# An antibody Fv against a DUF2188 domain

## The starting design

The target was a DUF2188 domain-containing protein from Hyphomicrobiales, and the binder an antibody Fv. Every structure here was modelled, so each effect on binding is a prediction and not a measurement.

Target: MARYALRMETADGTIEDAYHHVGRKDWALTAARRAAKECVCPDVVRIWVDDTKTDLGVASFEVK

Starting design: VH: QVQLVQSGAEVKKPGSSVKVSCKASGDIFRSGSVSWVRQAPGQGLEWMGGIIPRLQLENYAPKFQDTVTITADKSTNTVYMEMRSLRSEDTAVYYCASKVYNRETDEFSEPWGQGTLVTVSS VL: QSALTQPASVSGSPGQSITISCTGTSSDVVDDSSFSWYQQHPGKAPKLMIFDDSERPSGVSNRFSGSKSGNTASLTISGLQVEDEADYYCSSAFGIADTKVFGGGTKLTVL

Predicted starting complex, target first:
Amino acid sequence: MARYALRMETADGTIEDAYHHVGRKDWALTAARRAAKECVCPDVVRIWVDDTKTDLGVASFEVK
Amino acid sequence: QVQLVQSGAEVKKPGSSVKVSCKASGDIFRSGSVSWVRQAPGQGLEWMGGIIPRLQLENYAPKFQDTVTITADKSTNTVYMEMRSLRSEDTAVYYCASKVYNRETDEFSEPWGQGTLVTVSS
Amino acid sequence: QSALTQPASVSGSPGQSITISCTGTSSDVVDDSSFSWYQQHPGKAPKLMIFDDSERPSGVSNRFSGSKSGNTASLTISGLQVEDEADYYCSSAFGIADTKVFGGGTKLTVL
């Protein structure tokens, strides 16, 4: 089964994992998009989804 | 091996609210999610909602969307479920469960709390 | 109507194998969804036995196996033991924050 990591970047450039998803890619993207739009996390500037099997980026969302 | 410990049983009157806590022994703000699931006496399991604590991102079953609020507190490593406008049919055992990813083993696990009985009666 | 249908009960004798079915009726529940199976003994919290259709968490006996074909997930328990007597729930994950639905549950009796 495909697995995805939701990752975050803070304003100082620190990168951390926020969540690991097992299942459909579109639900991982939905969670990341919603988090970027609704996030009340100070300092987070970007949220993206990586495919953890390939370590390649799927999509990225800026937090405003 | 994350362990979840829930707050104690409660007796409530109709129309009131309840807030159940779920304290984790391991960092639930690290690549995990927490669900709340209830079970009325003699009945099956019913998913109420969940949260991704690190993102403060919640989702609720439509039935509970207007009466349930799930929150997470990083300082105490605790997730809360508050249910408002209680009715007698809300009498149930309420469980928290966490889906946890372990980066060292590349494995998922799902510890469950011991359950919290909430009794709603006049 | 339940979105996931399980038989109300199944039974088997020690040493036999049994299979519990779980059938979804909605495309959101069956298409690309991840099925899980839970065991619950009386008075205790559920325990995850199978996730992601067929994956077994660490510490779960290999007597428990899961599969999916079409819109039906199956839990097979081989070499039945008395302690396997419990309620079994399937669930389907189909949304963010581990959004899921549970089947109605199956009571397994070991005779």
């Amino acid at each position: 089964m495909a697995r995805y990591a939701l990752r975050m970047e803070t304003a100082d450039g620190t990168i951390e994992d926020a969540y690991h998803h097992v299942g459909r890619k579109d639900w991982a993207l939905t969670a990341a998009r919603r988090a970027a739009k609704e996030c009340v996390c100070p300092d987070v500037v970007r949220i993206w989804v990586d495919d953890t099997k390939t370590d390649l980026g799927v999509a990225s969302f800026e937090v405003k | 091996q994350v362990q979840l410990v829930q707050s104690g049983a409660e007796v409530k009157k109709p129309g009131s609210s309840v807030k159940v806590s779920c304290k984790a022994s391991g960092d639930i703000f690290r690549s995990g999610s927490v669900s709340w699931v209830r079970q009325a006496p003699g009945q099956g399991l019913e998913w109420m909602g969940g949260i991704i604590p690190r993102l403060q991102l919640e989702n609720y079953a439509p039935k509970f969307q207007d009466t349930v609020t799930i929150t997470a507190d990083k300082s105490t490593n605790t997730v809360y479920m508050e249910m408002r406008s209680l009715r007698s049919e809300d009498t149930a055992v309420y469980y928290c469960a966490s889906k946890v990813y372990n980066r060292e083993t590349d494995e998922f696990s799902e510890p469950w709390g011991q359950g919290t009985l909430v009794t709603v009666s006049s | 109507q339940s979105a996931l249908t399980q038989p109300a009960s199944v039974s088997g004798s020690p040493g036999q194998s049994i299979t519990i079915s779980c059938t979804g009726t909605s495309s959101d529940v069956v298409d690309d969804s991840s099925f899980s199976w839970y065991q619950q003994h009386p008075g205790k919290a559920p325990k995850l036995m199978i996730f992601d259709d067929s994956e077994r968490p660490s510490g779960v006996s290999n007597r428990f196996s899961g599969s999916k074909s079409g819109n039906t997930a199956s839990l097979t328990i081989s070499g039945l033991q008395v302690e396997d007597e419990a309620d079994y729930y399937c669930s389907s994950a189909f949304g963010i924050a581990d959004t899921k639905v549970f089947g109605g549950g199956t009571k397994l009796t070991v005779l």

Numbering runs sequentially along each chain. H: and L: mark the binder's heavy and light chains, and unprefixed residues belong to the target.

The heavy chain lay along the target strand from Asp17 to His20, with CDR-H2 reaching across to the helix at Ala31, Arg34 and Ala35. CDR-L3 met the same helix, while CDR-L1 touched the loop at Arg24. This design was the first baseline.

## The helix face

The first candidate changed H:arginine 54 to valine, H:leucine 57 to glycine, L:serine 33 to tyrosine and L:isoleucine 96 to phenylalanine. H:Arg54 had lain against Met8 and Ala18 and paired with Glu16, H:Leu57 and L:Ile96 had covered the helix, and L:Ser33 had no steady partner. The variant was predicted to bind far less tightly than the baseline. It found no reliable docking position, perhaps because one helix contact was stripped away while the other was enlarged.

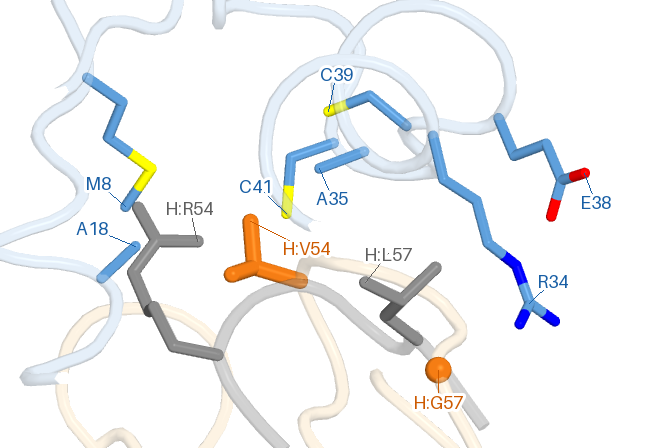
H:arginine 54 to valine and H:leucine 57 to glycine near Met8, Ala18, Arg34 and Ala35, with old side chains gray, new ones orange and target residues blue. Dashes in these pictures mark polar contacts in a single prediction; the discussion ignores those that don't recur across predictions.

Next came H:leucine 57 to arginine, H:tyrosine 101 to phenylalanine and L:aspartate 53 to leucine. H:Leu57 had rested on Ala31, Arg34 and Ala35, and H:Tyr101 on His20; L:Asp53 made no lasting contact. The modelled complex appeared far less stable, with no settled pose. A positive charge beside Arg34 was a plausible cause, though it was not tested alone.

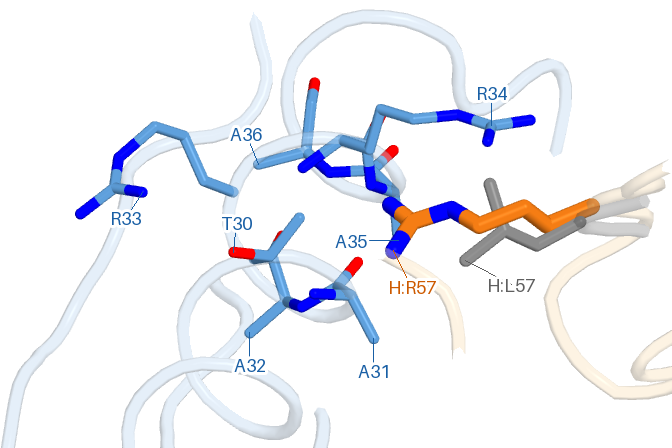
H:leucine 57 to arginine, laid onto the earlier design's pose, beside Ala31, Arg34 and Ala35.

## Along the strand

Another candidate combined H:arginine 54 to tyrosine, H:arginine 103 to lysine, H:phenylalanine 108 to leucine and L:aspartate 98 to tyrosine. The arginines had formed salt bridges with Glu16 and Asp17 respectively, H:Phe108 had covered His20 and Val22, and L:Asp98 had grazed Tyr19. Predicted binding fell sharply. The pose was too uncertain to show which substitution was responsible.

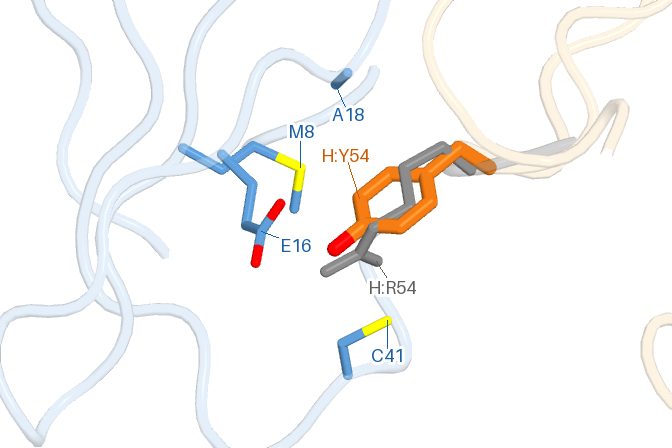
H:arginine 54 to tyrosine among Met8, Glu16, Ala18 and Cys41.

H:arginine 54 to histidine was then tried with H:aspartate 106 to tryptophan and L:alanine 97 to isoleucine. Besides the arginine's hold on Met8, Glu16 and Ala18, the old residues had offered only L:Ala97 brushing Tyr19. Binding was computed to be roughly preserved. H:His54 kept the packing and hydrogen-bonded to Glu16 and the Asp17 backbone, suggesting that neutral bonds could replace the salt bridge. The H:Trp106 backbone bonded to Arg3, while light-chain contacts with Val22 and Trp27 lapsed.

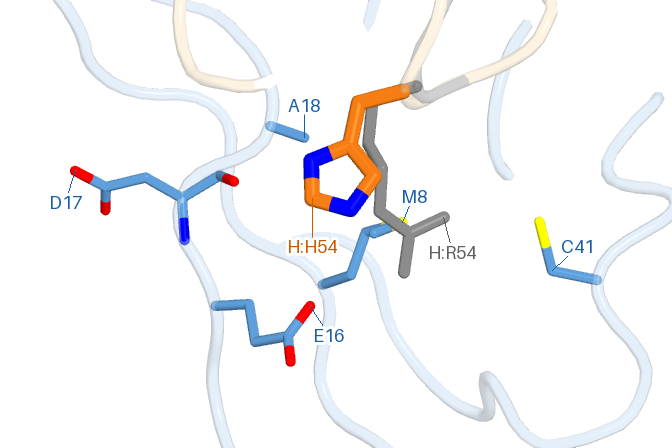
H:arginine 54 to histidine beside Met8, Glu16, Asp17 and Ala18.

The following candidate changed H:serine 31 to threonine, H:isoleucine 52 to tryptophan and H:leucine 55 to tyrosine. The original residues had touched His20, Tyr19, and Ala18 with Ala35, respectively. This variant was expected to bind much more weakly. No convincing complex emerged, and two large rings may have overcrowded CDR-H2.

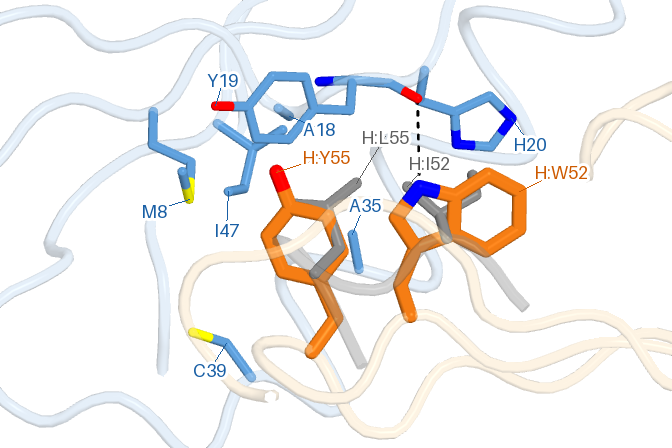
H:leucine 55 to tyrosine and H:isoleucine 52 to tryptophan near Ala18, Tyr19 and Ala35.

H:arginine 103 to aspartate, H:phenylalanine 108 to glutamine and L:aspartate 98 to valine altered the residues facing Asp17, His20 with Val22, and Tyr19. With these, the predicted complex looked less stable. L:Val98 settled against Tyr19, but both new heavy-chain residues disengaged, and the light chain lost contacts with Val22, Trp27 and Arg34. Repulsion between H:Asp103 and Asp17, along with the missing aromatic ring, probably contributed.

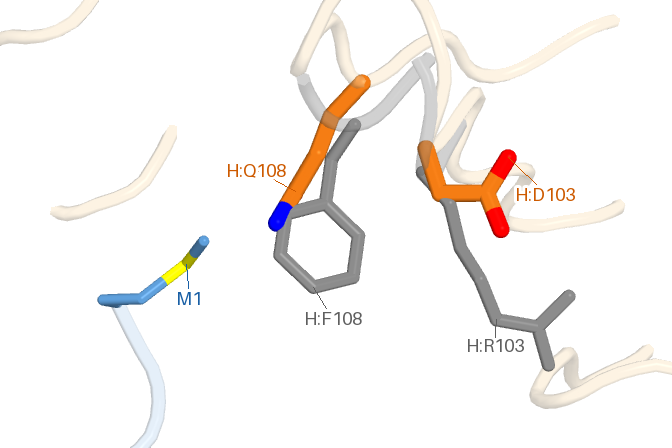
H:phenylalanine 108 to glutamine and H:arginine 103 to aspartate, with the old binder laid onto the new pose and Met1 drawn.

H:serine 31 to threonine returned alongside H:arginine 54 to threonine, H:glutamate 58 to alanine and H:arginine 103 to leucine. H:Ser31 had touched His20, the arginines had paired with Glu16 and Asp17, and the H:Glu58 backbone had bonded to Arg34. In the model, binding moved upward, and all four substitutions entered the baseline. H:Thr31 made a backbone-to-backbone hydrogen bond with His20, H:Thr54 bonded to the Ala18 backbone, and H:Leu103 leaned on His20. H:Ala58 kept the Arg34 bond, which needed no particular side chain. Close contact with the strand apparently outweighed both salt bridges, though no single substitution could be credited.

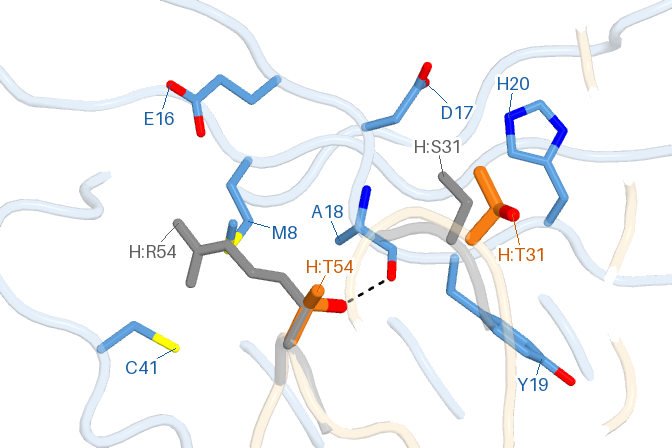
H:arginine 54 to threonine and H:serine 31 to threonine along Glu16, Ala18, Tyr19 and His20.

On that baseline came H:threonine 54 to valine, H:leucine 103 to glutamate, L:glycine 95 to aspartate and L:alanine 97 to glycine. The heavy-chain pair had held Ala18 and His20, while the light-chain pair had skimmed His21, Trp27 and Tyr19. Predicted binding was greatly diminished. H:Val54 packed against Met8 and Ala18 but lacked the hydroxyl for the backbone bond, H:Glu103 sat near the like-charged Asp17, and H:Thr31 let go of His20. New contacts from H:Arg30 to Glu16 and L:Asp98 to Tyr19 evidently did not compensate.

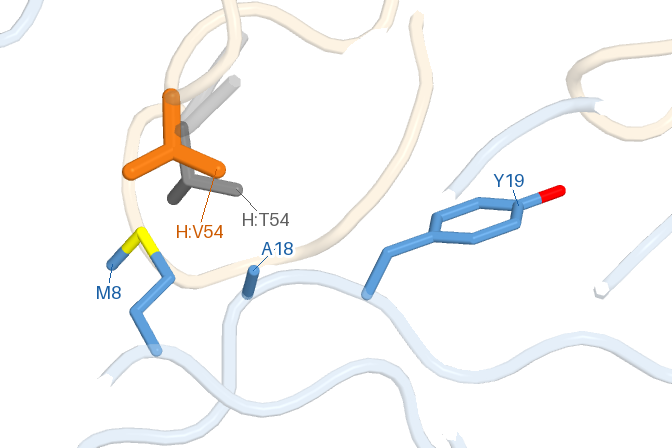
H:threonine 54 to valine beside Met8, Ala18 and Tyr19.

## Around Tyr19, His20 and Trp27

The next candidate changed H:isoleucine 52 to methionine, H:leucine 57 to glutamine and H:leucine 103 to threonine. These had covered Tyr19, Ala31 with Arg34, and His20. The variant was predicted to bind less tightly. H:Met52 stayed on Tyr19, but H:Gln57 shifted to Ala35, bonding to its backbone, and H:Thr103 scarcely reached His20. The hydrogen bonds to Ala18 and Trp27 disappeared, and L:Asp32 came near the like-charged Asp26. Reduced nonpolar coverage may have loosened the fit.

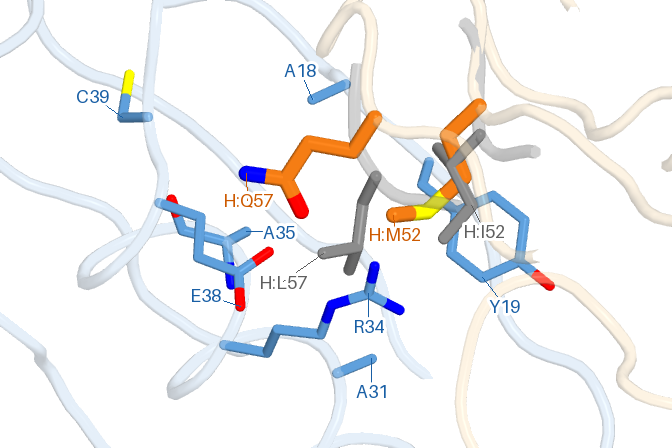
H:leucine 57 to glutamine and H:isoleucine 52 to methionine near Tyr19, Ala31, Arg34 and Ala35.

H:threonine 31 to serine came with L:serine 33 to glycine and L:phenylalanine 94 to arginine. H:Thr31 had gripped His20, the L:Phe94 backbone had bonded to Trp27, and L:Ser33 had been free. The modelled complex appeared less stable. H:Ser31 retained the His20 contacts, and a salt bridge from L:Asp31 to Arg24 replaced the packing of L:Asp32 there. L:Arg94 only brushed Trp27, making the loss of phenylalanine a reasonable suspect.

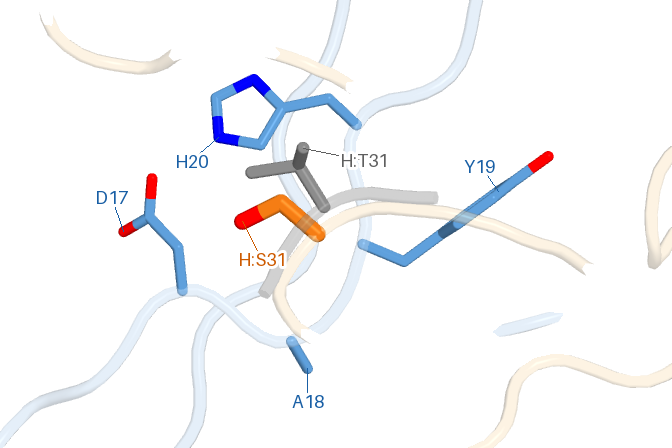
H:threonine 31 to serine beside Asp17, Ala18, Tyr19 and His20.

H:threonine 31 to serine and L:phenylalanine 94 to arginine were also combined with H:leucine 103 to lysine, altering both of those His20 contacts and the residue bonded to Trp27. Computed binding again went down. This time H:Ser31 barely met the strand, H:Lys103 only grazed Asp17, and L:Arg94 remained marginal. H:Thr54 lost its Ala18 bond, although H:Gln56 reached Val40. Restoring a positive charge near Asp17 seemed to offer little.

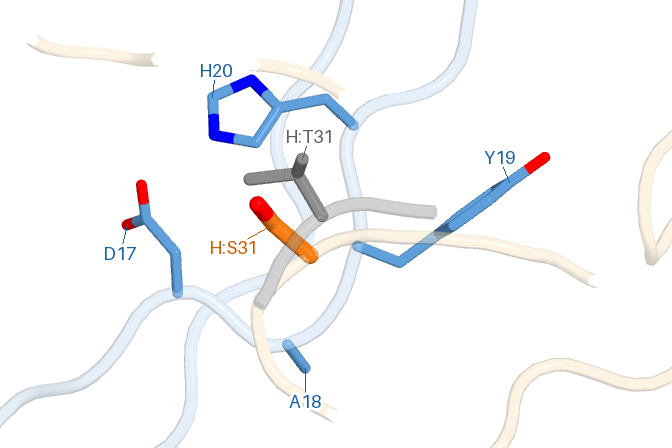
H:threonine 31 to serine with the strand from Asp17 to His20.

## Where strand and helix meet

Another candidate carried H:leucine 55 to isoleucine, H:alanine 58 to tryptophan and H:tyrosine 101 to methionine. H:Leu55 had nestled among Met8, Ala18 and Ala35, H:Ala58 had bonded to Arg34, and H:Tyr101 had lightly touched His20. Binding was predicted to be severely reduced. Without a dependable pose the cause remained open, though altered branching at H:55 or bulk at H:58 could have disturbed the loop.

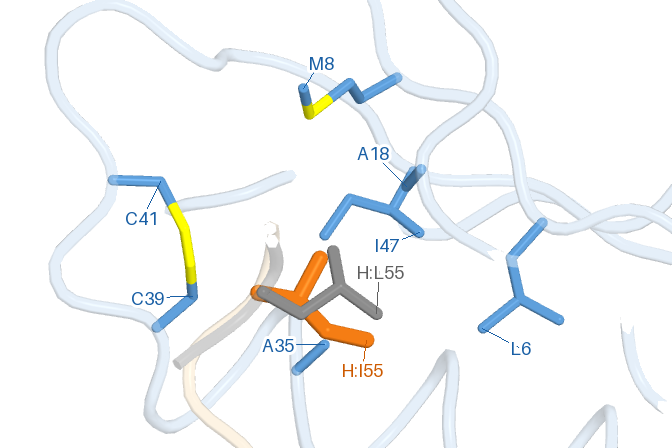
H:leucine 55 to isoleucine among Leu6, Met8, Ala18, Ala35 and Ile47.

H:threonine 54 to leucine, L:aspartate 28 to glycine and L:glycine 95 to aspartate followed. H:Thr54 had bonded to Ala18, L:Asp28 had skimmed Arg24, and L:Gly95 had lain near His21 and Trp27. The variant was expected to bind far more weakly, and it did not dock reliably. Like valine, leucine offered no side-chain hydrogen bond, but L:Asp95 had also accompanied the last valine variant, so the effects could not be separated.

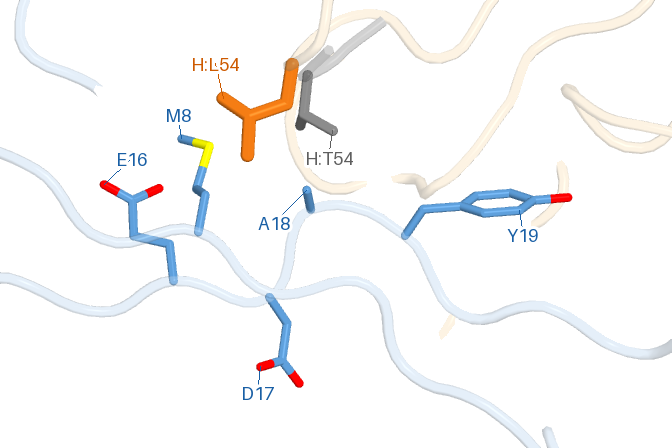
H:threonine 54 to leucine near Met8, Asp17, Ala18 and Tyr19.

Then came H:leucine 55 to phenylalanine, L:serine 34 to valine and L:alanine 93 to proline. Only the leucine had steadily touched the target, at Met8, Ala18 and Ala35. The predicted complex appeared more stable, and all three were carried forward. H:Phe55 kept those partners and reached Leu6 and Ile47, apparently filling a hydrophobic pocket more completely. The earlier tyrosine variant had added a polar hydroxyl here, as well as H:Trp52 nearby. H:Thr31 gained contact with Ala18, L:Pro93 brushed Trp27, and L:Phe94 lost its hydrogen bond. L:Val34 stayed off the target, though an indirect light-chain contribution remained possible.

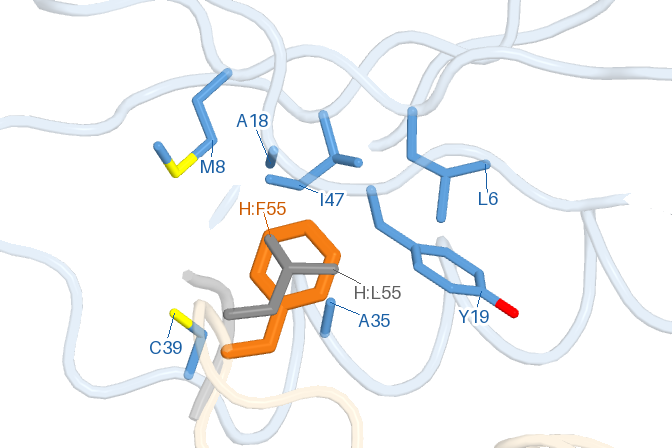
H:leucine 55 to phenylalanine among Leu6, Met8, Ala18, Ala35 and Ile47.

From there, a candidate changed H:threonine 31 to leucine, H:glycine 32 to glutamine, H:isoleucine 52 to leucine and L:isoleucine 96 to glutamine. H:Thr31 had spanned Asp17 to His20, H:Gly32 had grazed Tyr19, H:Ile52 had packed against it, and L:Ile96 had covered the helix from Trp27 to Arg34. Modelled binding dropped steeply. No trustworthy pose remained; larger side chains may have pushed CDR-H1 off the strand while glutamine weakened the helix contact.

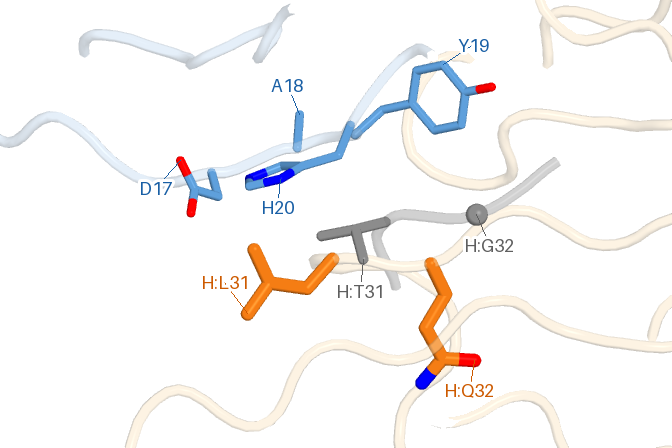
H:threonine 31 to leucine and H:glycine 32 to glutamine beside Asp17, Ala18, Tyr19 and His20.

## What the target wants

The best design was the baseline that acquired H:Phe55, L:Val34 and L:Pro93, on top of H:Thr31, H:Thr54, H:Ala58 and H:Leu103. It had a confidently modelled interface and was predicted to bind far better than the start.

Final design: VH: QVQLVQSGAEVKKPGSSVKVSCKASGDIFRTGSVSWVRQAPGQGLEWMGGIIPTFQLANYAPKFQDTVTITADKSTNTVYMEMRSLRSEDTAVYYCASKVYNLETDEFSEPWGQGTLVTVSS VL: QSALTQPASVSGSPGQSITISCTGTSSDVVDDSVFSWYQQHPGKAPKLMIFDDSERPSGVSNRFSGSKSGNTASLTISGLQVEDEADYYCSSPFGIADTKVFGGGTKLTVL

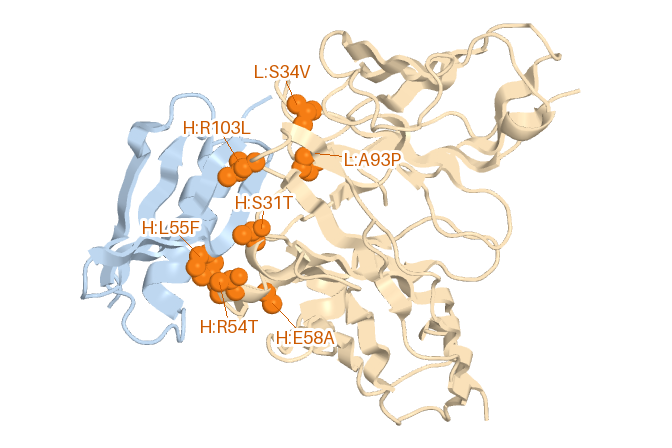
The whole final complex, with the target pale blue, the binder pale orange and side chains that differ from the start as orange spheres.

The predictions favored small hydrogen-bonding residues against the strand, with H:Thr31 meeting the His20 backbone and H:Thr54 that of Ala18. They favored nonpolar packing around these: H:Phe55 in the pocket lined by Leu6, Met8, Ala18, Ala35 and Ile47, H:Ile52 on Tyr19, H:Leu103 on His20, and H:Leu57, L:Phe94 and L:Ile96 along the helix. At the edge, H:Tyr101 and H:Asp106 engaged Arg3, whereas the original salt bridges to Glu16 and Asp17 appeared dispensable.

Because substitutions always came in groups, the cautions are inferences. The predictions argued against acidic residues at H:103 or L:95, purely nonpolar or very bulky residues at H:54, crowding at H:31 and H:32, and polar replacements for the side chains covering the helix.